Q: A tryptophan at the very end of the target's sequence lies against an antibody light-chain loop. The target is a DUF3024 domain-containing protein from Actinomycetota, and the binder is an Fv, numbered sequentially along each chain.

Target: MAVPDPHLRQIVRWCEGRIPERALHQVRVECTVRASHVTIYEVRAPWADGPRRAIAQLRHDGSLWRLYGPDRNARWQPLPDVPPHSTPGPLLDVVGGEPGFW

Starting design: VH: QVQLVESGGGVVRPGRSLRLSCAASGFTFSDFDMNWVRQAPGKGLEWVAGIKEDGSSKYYRDSVKGRFTISRDDSKNTLYLQMNSLRTEDTAVYYCARDPLSGPYYDDSSDGKPVWGLGTTVTVSS VL: DIVMTQSPLSLSVTPGEPASISCRSSQSLSLSDLINLIDWYLQKPGHSPQLLIYLASDRASGVPDRFSGSGSGTEYTLKISRVEAEDVGVYYCMQIGKDTDTFGQGTKLEIK

Computed backbone of the complex, before any changes:
């Protein structure tokens, strides 16, 4: 199992809560899981051809989650001022709390 | 061909009721959020009410809450607006509008125009 | 309801010249720096409104690149880099709210 199931559900619920229901036809926040990585995307209409923009990635090392952001070359870099946490909540607060992050 | 056709407008006295209908064709109606927008003579556009594609949520501007009810019948491809306790300030052309960005697909063969009807006129006067 | 205030309410432009329309909201429309819940519509004479810009800056399909949108927070701008005769009509901003949508008053654009 790549990530704890309760933590994945928390990340999914966080994504679902980003966009007001009335705006879901224009933009959505979604996440995908690959191994121990959970990547958060912004997806804009039109859905079939709309670009997915990676916002953040949460990586689990077996005990702790760490927050990664894309650099200007679209490569994932750990955020040095954000410590790892045993749950994703504090990292999600960083993603959602700063206007410039996404 | 994507089309929305409103009907049910008319001239009524204040306090009366009207029911507007909007017949949809040329697209999968059940996939789209729908709205009513009105335009008083010589005035700008005013959003009135909206409904989600599955009917789960209905939304109203404050000035019509409690008086107007939006609904949809997907089996008839029809959007409705029940307007009760009409006031003179409700006088307007009422447009049925498909949300231009909702649904699973963007290119719906409209010729680049938003999907709005031509409107139906409601006049409330004593 | 969120109040949307457009300026100017009327604009007369020489063909080929730029035009700029502002919209101010009573509350922030920003969910993030890049997600601003505001649309721009054009209602040409005798026609239904058409979507020009959504999410403050994204052009709708078929909209020429001379149209651009910008802004954040409570201040938003639609710009036309070179006005053409076909651009005549009334321009509206519209916020997409949690509970309601709200149009601005409209800006009538004419050719001089």
């Amino acid at each position: 199992m790549a990530v704890p199931d309760p933590h994945l559900r928390q990340i999914v619920r966080w994504c679902e809560g980003r966009i007001p229901e009335r705006a879901l036809h224009q933009v959505r926040v979604e996440c995908t899981v690959r191994a121990s990585h959970v990547t958060i995307y912004e997806v804009r209409a039109p859905w079939a051809d709309g670009p997915r923009r990676a916002i953040a990635q949460l990586r689990h090392d077996g005990s702790l989650w760490r927050l990664y952001g894309p650099d200007r070359n679209a490569r994932w870099q750990p955020l040095p001022d954000v410590p790892p946490h045993s749950t994703p909540g504090p990292l999600l607060d960083v993603v959602g709390g700063e206007p410039g992050f996404w | 061909q994507v089309q929305l056709v409103e009907s049910g407008g008319g001239v009524v006295r204040p306090g009366r009721s009207l029911r507007l209908s909007c017949a949809a064709s040329g697209f999968t109606f059940s996939d789209f959020d729908m709205n009513w927008v009105r335009q008083a003579p010589g005035k700008g556009l005013e959003w009135v009410a909206g409904i989600k594609e599955d009917g789960s949520s209905k939304y109203y501007r404050d000035s019509v809450k409690g008086r107007f009810t939006i609904s949809r019948d997907d089996s008839k491809n029809t959007l409705y607006l029940q307007m009760n306790s009409l006031r003179t300030e409700d006088t307007a052309v009422y447009y049925c509008a498909r949300d231009p960005l909702s649904g699973p697909y963007y290119d719906d063969s409209s010729d680049g125009k938003p999907v709005w009807g031509l409107g139906t006129t409601v006049t409330v006067s004593s | 309801d969120i109040v949307m205030t457009q300026s100017p309410l009327s604009l007369s432009v020489t063909p080929g010249e730029p035009a700029s329309i502002s919209c101010r909201s009573s509350q922030s429309l920003s969910l993030s720096d890049l997600i601003n819940l505001i649309d721009w519509y054009l209602q040409k004479p005798g026609h239904s409104p058409q979507l020009l810009i959504y999410l403050a800056s994204d052009r709708a399909s078929g909209v020429p690149d001379r149209f651009s949108g910008s802004g954040s927070g409570t201040e938003y701008t639609l710009k036309i880099s070179r006005v053409e005769a076909e651009d005549v009509g009334v321009y509206y901003c519209m916020q997409i709210g949690k509970d309601t949508d709200t149009f601005g008053q409209g800006t009538k654009l004419e050719i001089k």

What kind of evidence is there?

A: Every structure and binding effect here is computed, and none is measured.

Q: What does light-chain L31M do?

A: This CDR-L1 leucine rests on target I19 and P20. Predicted affinity is about the same with the swap, so the start remains the working design. Methionine covers the same residues, suggesting that either hydrophobic side chain serves.

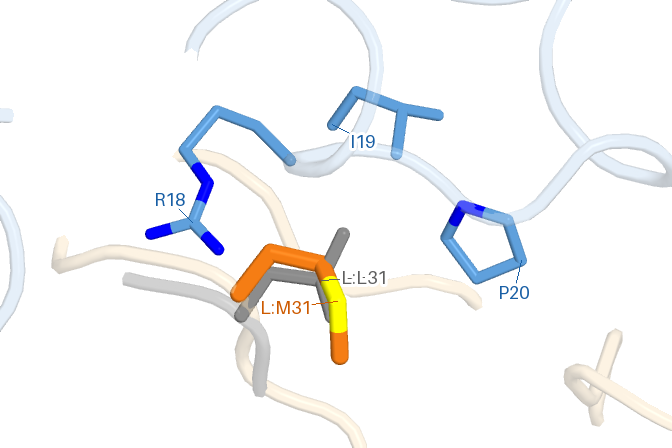
Light-chain L31M beside target R18, I19 and P20, with the old side chain gray, the new one orange and the target's residues blue. Here and below, any dashes link polar atoms that lie close in one sampled model; the text goes by what most predictions agree on, which may be fewer bonds.

Q: And heavy-chain G103K, in CDR-H3?

A: The glycine's backbone hydrogen-bonds to target W47. Predicted affinity is higher, and this becomes the working design. Lysine only grazes target R28 and W47, but neighboring heavy-chain S102 gains contact with target L24 and a backbone hydrogen bond to R28. The benefit probably comes from the loop settling differently.

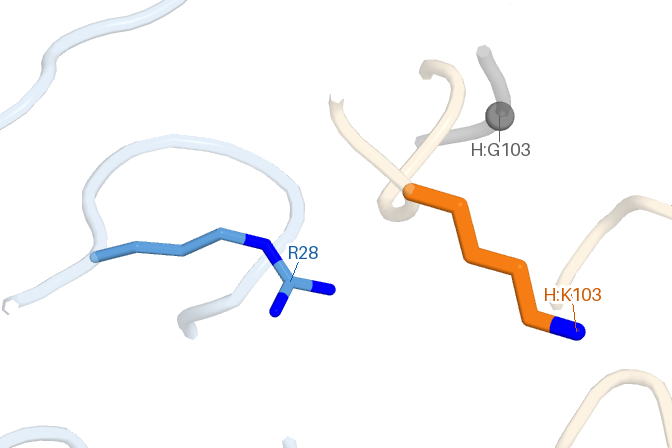
Heavy-chain G103K near target R28, with the old binder laid onto the new pose.

Q: What about heavy-chain S56Y/L101E?

A: S56 brushes target E21, while L101 now bonds through its backbone to target W47. Predicted affinity is far lower, and the pair is dropped. The complex cannot be placed reliably, so contacts offer no explanation, and neither swap can be blamed alone.

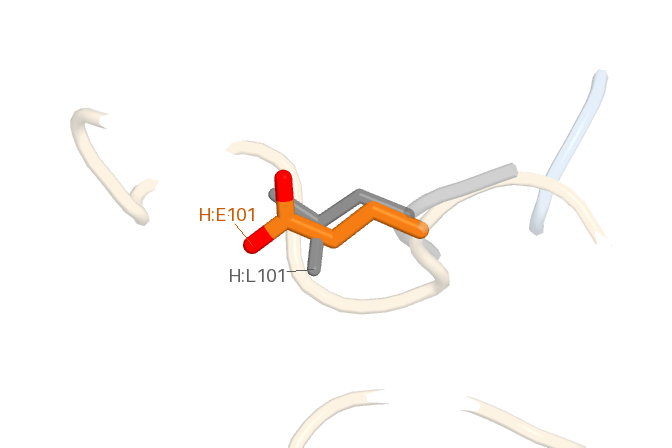
Heavy-chain L101E laid onto the earlier pose, with no target residue close enough to draw.

Q: What happens with light-chain D101R?

A: This CDR-L3 aspartate forms a salt bridge with target R22. Reversing the charge gives far lower predicted affinity, so aspartate stays. No dependable pose emerges, but arginine facing arginine would plausibly turn attraction into repulsion.

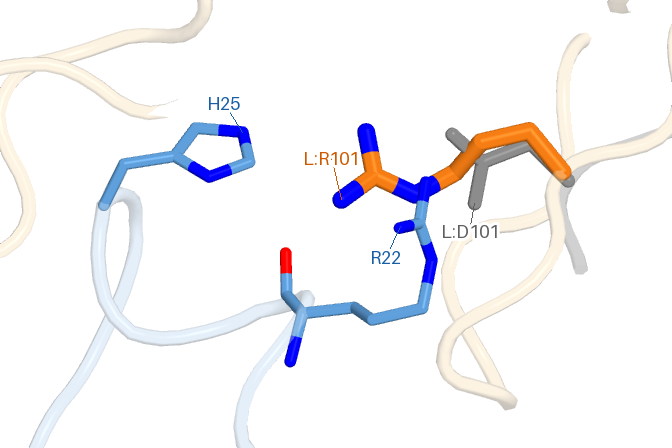
Light-chain D101R laid onto the earlier pose, near target R22 and H25.

Q: How does light-chain S32P fare?

A: The serine lies against the target's terminal tryptophan, W102, and hydrogen-bonds to its backbone. Predicted affinity is far lower, and the swap is discarded. The new arrangement is uncertain, though proline lacks the hydroxyl for that bond and may also distort CDR-L1.

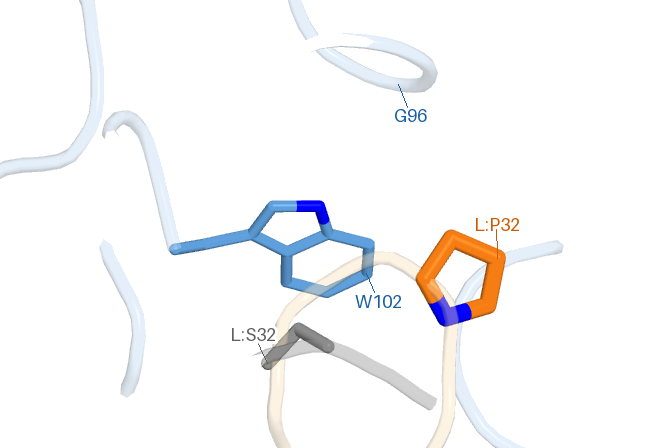
Light-chain S32P laid onto the earlier pose, near target G96 and W102.

Q: And heavy-chain L101P?

A: The leucine meets target W47 through a backbone hydrogen bond. With proline, predicted affinity is higher, and the swap joins the working design. The same bond persists, so contacts do not explain the gain. Proline may hold CDR-H3 closer to its bound shape.

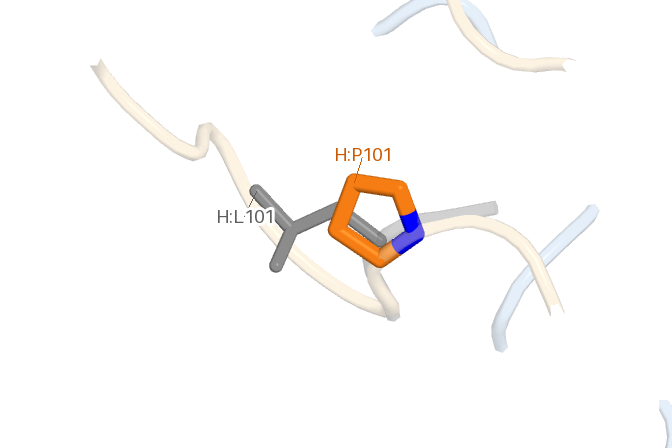
Heavy-chain L101P, with no target residue close enough to draw.

Q: What does light-chain K98R change?

A: The lysine, in CDR-L3, skims target P20 and R22. Predicted affinity hardly moves, and lysine stays. Arginine sits more fully against P20, apparently to little benefit.

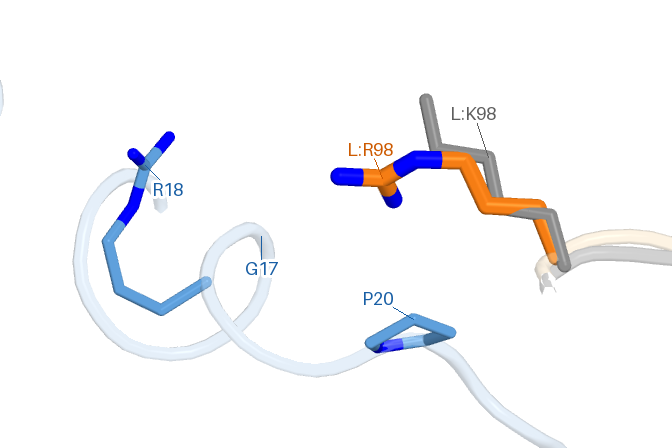
Light-chain K98R near target G17, R18 and P20.

Q: What about light-chain D39K?

A: The aspartate hydrogen-bonds to target Q26. This design has lower predicted affinity and is set aside. Lysine touches target H25 and Q26 and bonds to H25 instead. Other contacts form nearby, but light-chain Y54 loses its packing against target A45. The short acid seems to fit here better than a long base.

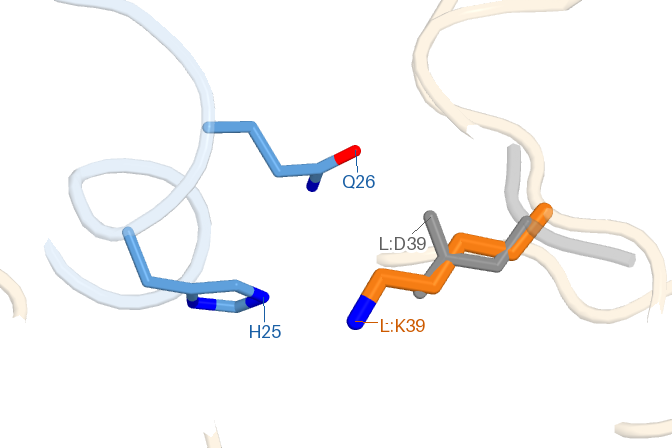
Light-chain D39K beside target H25 and Q26.

Q: And heavy-chain K52H together with light-chain L34N?

A: Heavy-chain K52 now scarcely reaches target E21. Light-chain L34 leans on target R53 and bonds through its backbone to target R44. Predicted affinity is higher, so both swaps enter the working design. Histidine settles against E21, while asparagine keeps the leucine's contacts. A polar side chain may suit those arginines better, but this design cannot divide the credit.

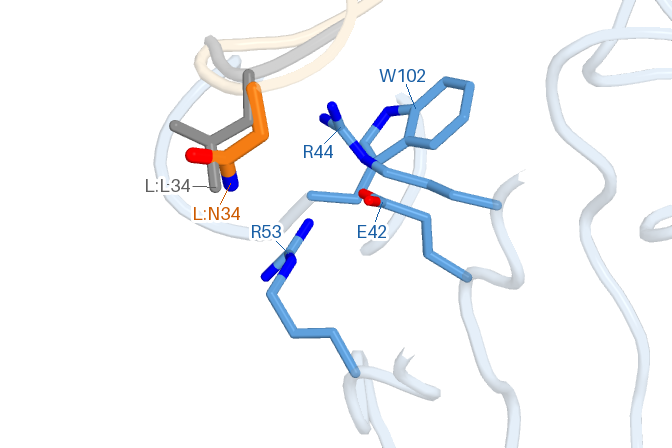
Light-chain L34N among target E42, R44, R53 and W102.

Q: What comes of light-chain D33S?

A: The aspartate touches target P99 and shares a backbone-to-backbone hydrogen bond with target W102. Predicted affinity is essentially unchanged, and the working design stands. Serine preserves that bond and adds its own to the backbones of P99 and W102. The main-chain link may be what matters here.

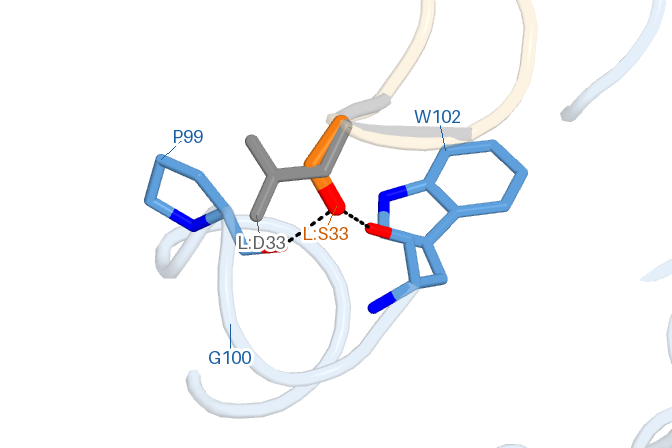
Light-chain D33S beside target P99, G100 and W102.

Q: How about heavy-chain H52K/S102Y?

A: H52 rests on target E21. S102 touches target L24 and H25 and bonds to target R28 through both backbone and side chain. The pair leaves predicted affinity about level and is not kept. Lysine still contacts E21, and tyrosine retains all but the side-chain bond. Both positions look tolerant, unless opposing effects cancel.

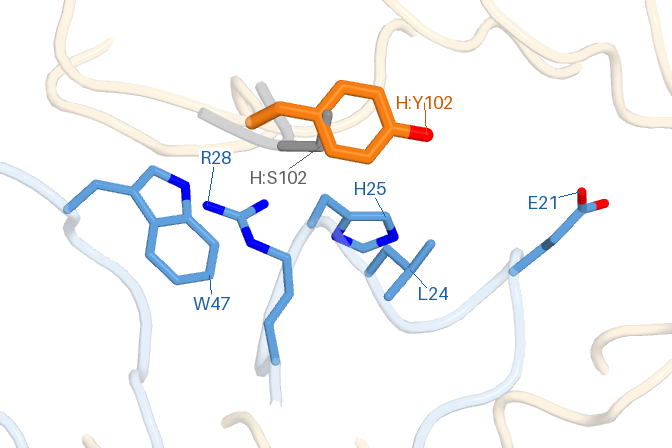
Heavy-chain S102Y among target E21, L24, H25, R28 and W47.

Q: What does heavy-chain N35Y do?

A: This CDR-H1 asparagine hydrogen-bonds to target R22. Predicted affinity is far lower, so asparagine stays. Tyrosine finds no stable target contact, heavy-chain W47 loses its hold on R22, and heavy-chain S57 loses its bond to target E21. Heavy-chain H52 gains a bond to E21, but the like-charged heavy-chain D33 also ends up near that glutamate. The bulky ring probably disrupts the space around R22.

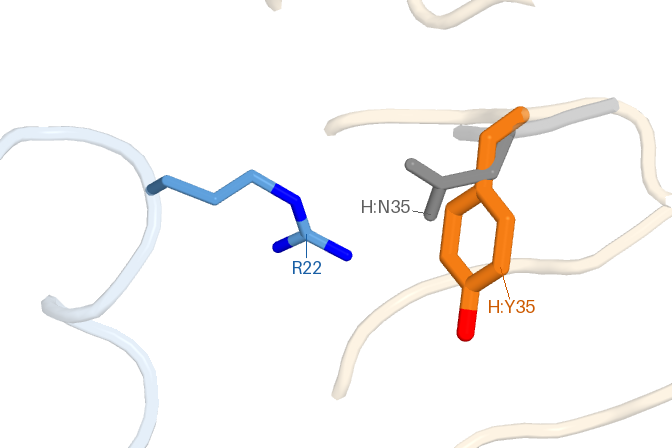
Heavy-chain N35Y near target R22.

Q: And light-chain S32D?

A: This is the serine bonded to the backbone of target W102. Aspartate lowers predicted affinity and is not adopted. It still lies against W102, but the bond is gone. Like proline, it lacks a side-chain hydrogen-bond donor, which may account for both losses.

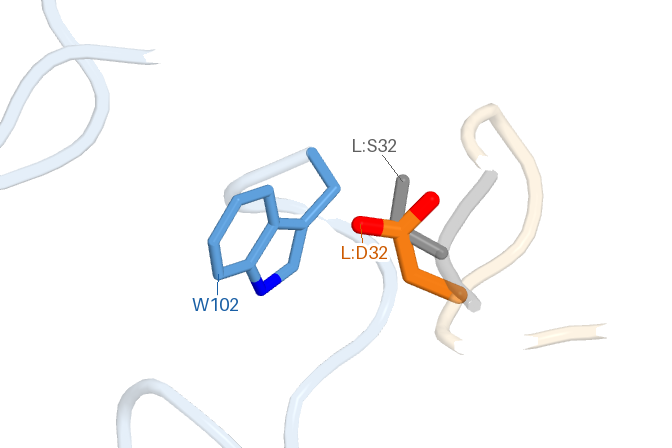
Light-chain S32D beside target W102.

Q: What happens with light-chain I35T/G97Y?

A: I35 nestles among target V27, E42 and W102, while G97 grazes target P20 and R22. Together the swaps give far lower predicted affinity, and neither is kept. Threonine only brushes target V27, E42 and R44, and tyrosine hardly reaches P20. Heavy-chain D99 gains a salt bridge to R22, but heavy-chain N35, W47 and S57 lose contacts, and light-chain D33 nears the like-charged target E42. Lost hydrophobic packing, crowding by tyrosine or both could be responsible.

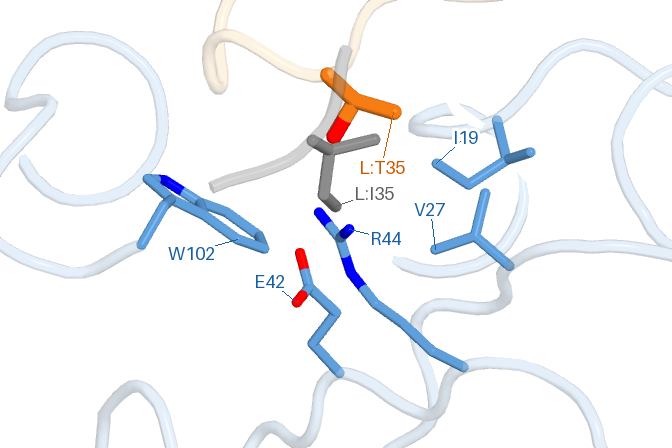
Light-chain I35T among target I19, V27, E42, R44 and W102.

Q: What about light-chain I35F by itself?

A: The isoleucine again starts against target V27, E42 and W102. Predicted affinity is far lower, so it stays. Phenylalanine keeps those partners and also reaches target I19 and R44, while light-chain L31 loses I19. Touching more need not mean fitting better: the ring may be too large for this spot.

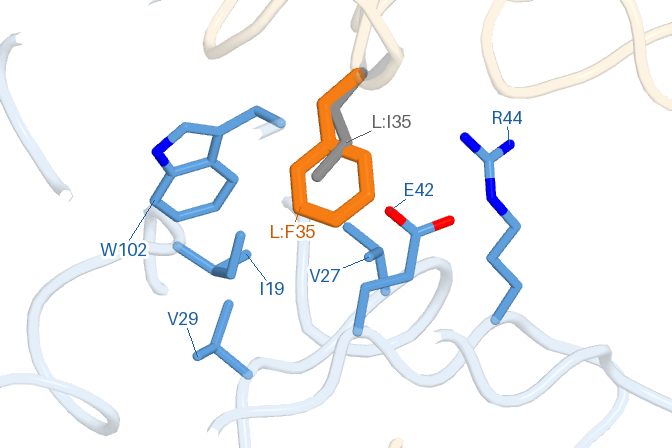
Light-chain I35F among target I19, V27, V29, E42, R44 and W102.

Q: How does heavy-chain S102H fare?

A: The serine lies against target L24 and H25 and bonds to target R28. Predicted affinity holds about steady, leaving the working design as it is. Histidine keeps the packing and makes backbone bonds to target R28 and W47, so serine's hydroxyl seems dispensable.

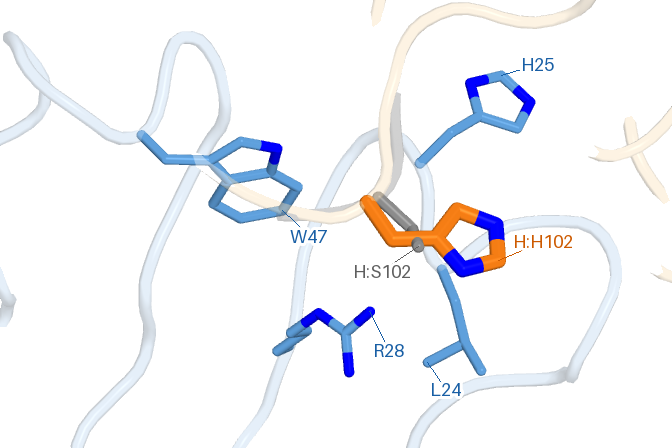
Heavy-chain S102H near target L24, H25, R28 and W47.

Q: And heavy-chain S102Q?

A: From the same serine contacts, there is no appreciable change in predicted affinity, and serine remains. Glutamine touches target L24 and H25 without bonding to target R28, suggesting that even the backbone bond is optional.

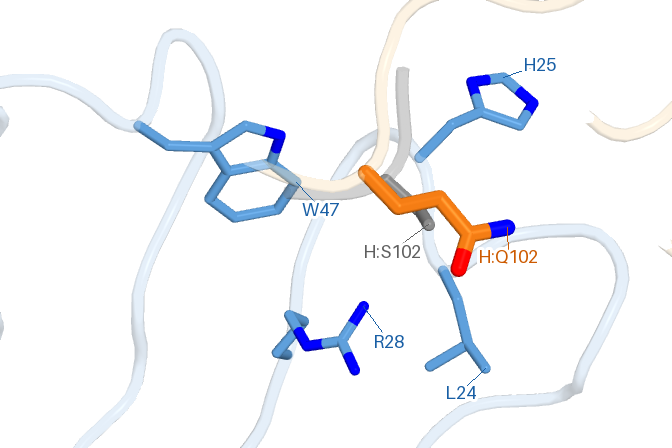
Heavy-chain S102Q near target L24, H25, R28 and W47.

Q: What does heavy-chain S102Y do alone?

A: It replaces that same serine beside target L24, H25 and R28. Predicted affinity is again similar, and the swap is left out. Tyrosine keeps the H25 contact and the backbone bond to R28. Since the outcome is alike with or without heavy-chain H52K, histidine there probably matters little. That points indirectly to light-chain L34N for the earlier paired gain.

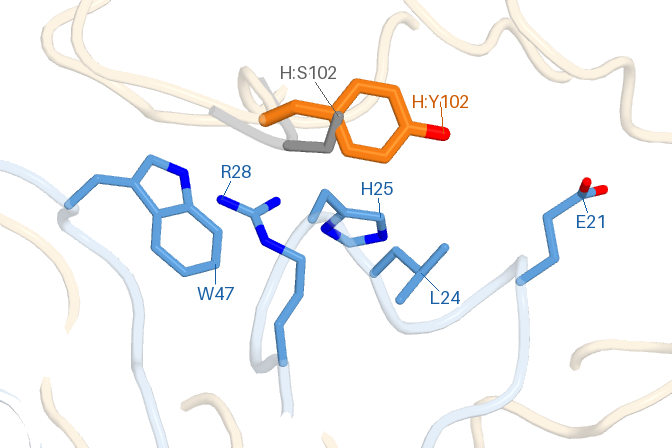
Heavy-chain S102Y near target E21, L24, H25, R28 and W47.

Q: Which design ranks highest overall?

A: The one carrying heavy-chain K52H/L101P/G103K and light-chain L34N. Its predicted affinity is far higher than the start's, and its interface is modelled with confidence.

Final design: VH: QVQLVESGGGVVRPGRSLRLSCAASGFTFSDFDMNWVRQAPGKGLEWVAGIHEDGSSKYYRDSVKGRFTISRDDSKNTLYLQMNSLRTEDTAVYYCARDPPSKPYYDDSSDGKPVWGLGTTVTVSS VL: DIVMTQSPLSLSVTPGEPASISCRSSQSLSLSDNINLIDWYLQKPGHSPQLLIYLASDRASGVPDRFSGSGSGTEYTLKISRVEAEDVGVYYCMQIGKDTDTFGQGTKLEIK

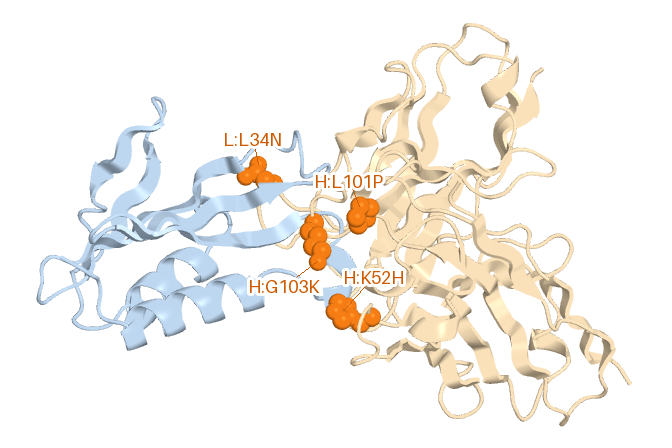
The whole final complex, target pale blue and binder pale orange, with side chains that differ from the start as orange spheres.

Q: What does this target want from a binder?

A: The predictions favor a close fit around target R22, with an acid at light-chain 101, a compact polar residue at heavy-chain 35, and the heavy-chain aromatics W47 and Y59 alongside. At target W102, they favor a small hydrogen-bond donor at light-chain 32 and a medium-sized hydrophobe, isoleucine, at light-chain 35. Light-chain D39 suits target Q26, and asparagine at light-chain 34 appears to suit target R44 and R53.

In the heavy-chain CDR-H3, they favor P101 and K103, probably for loop shape, while position 102 accepts varied side chains. They disfavor positive charge at light-chain 39 or 101, aromatic bulk at position 35 of either antibody chain, and proline or aspartate at light-chain 32.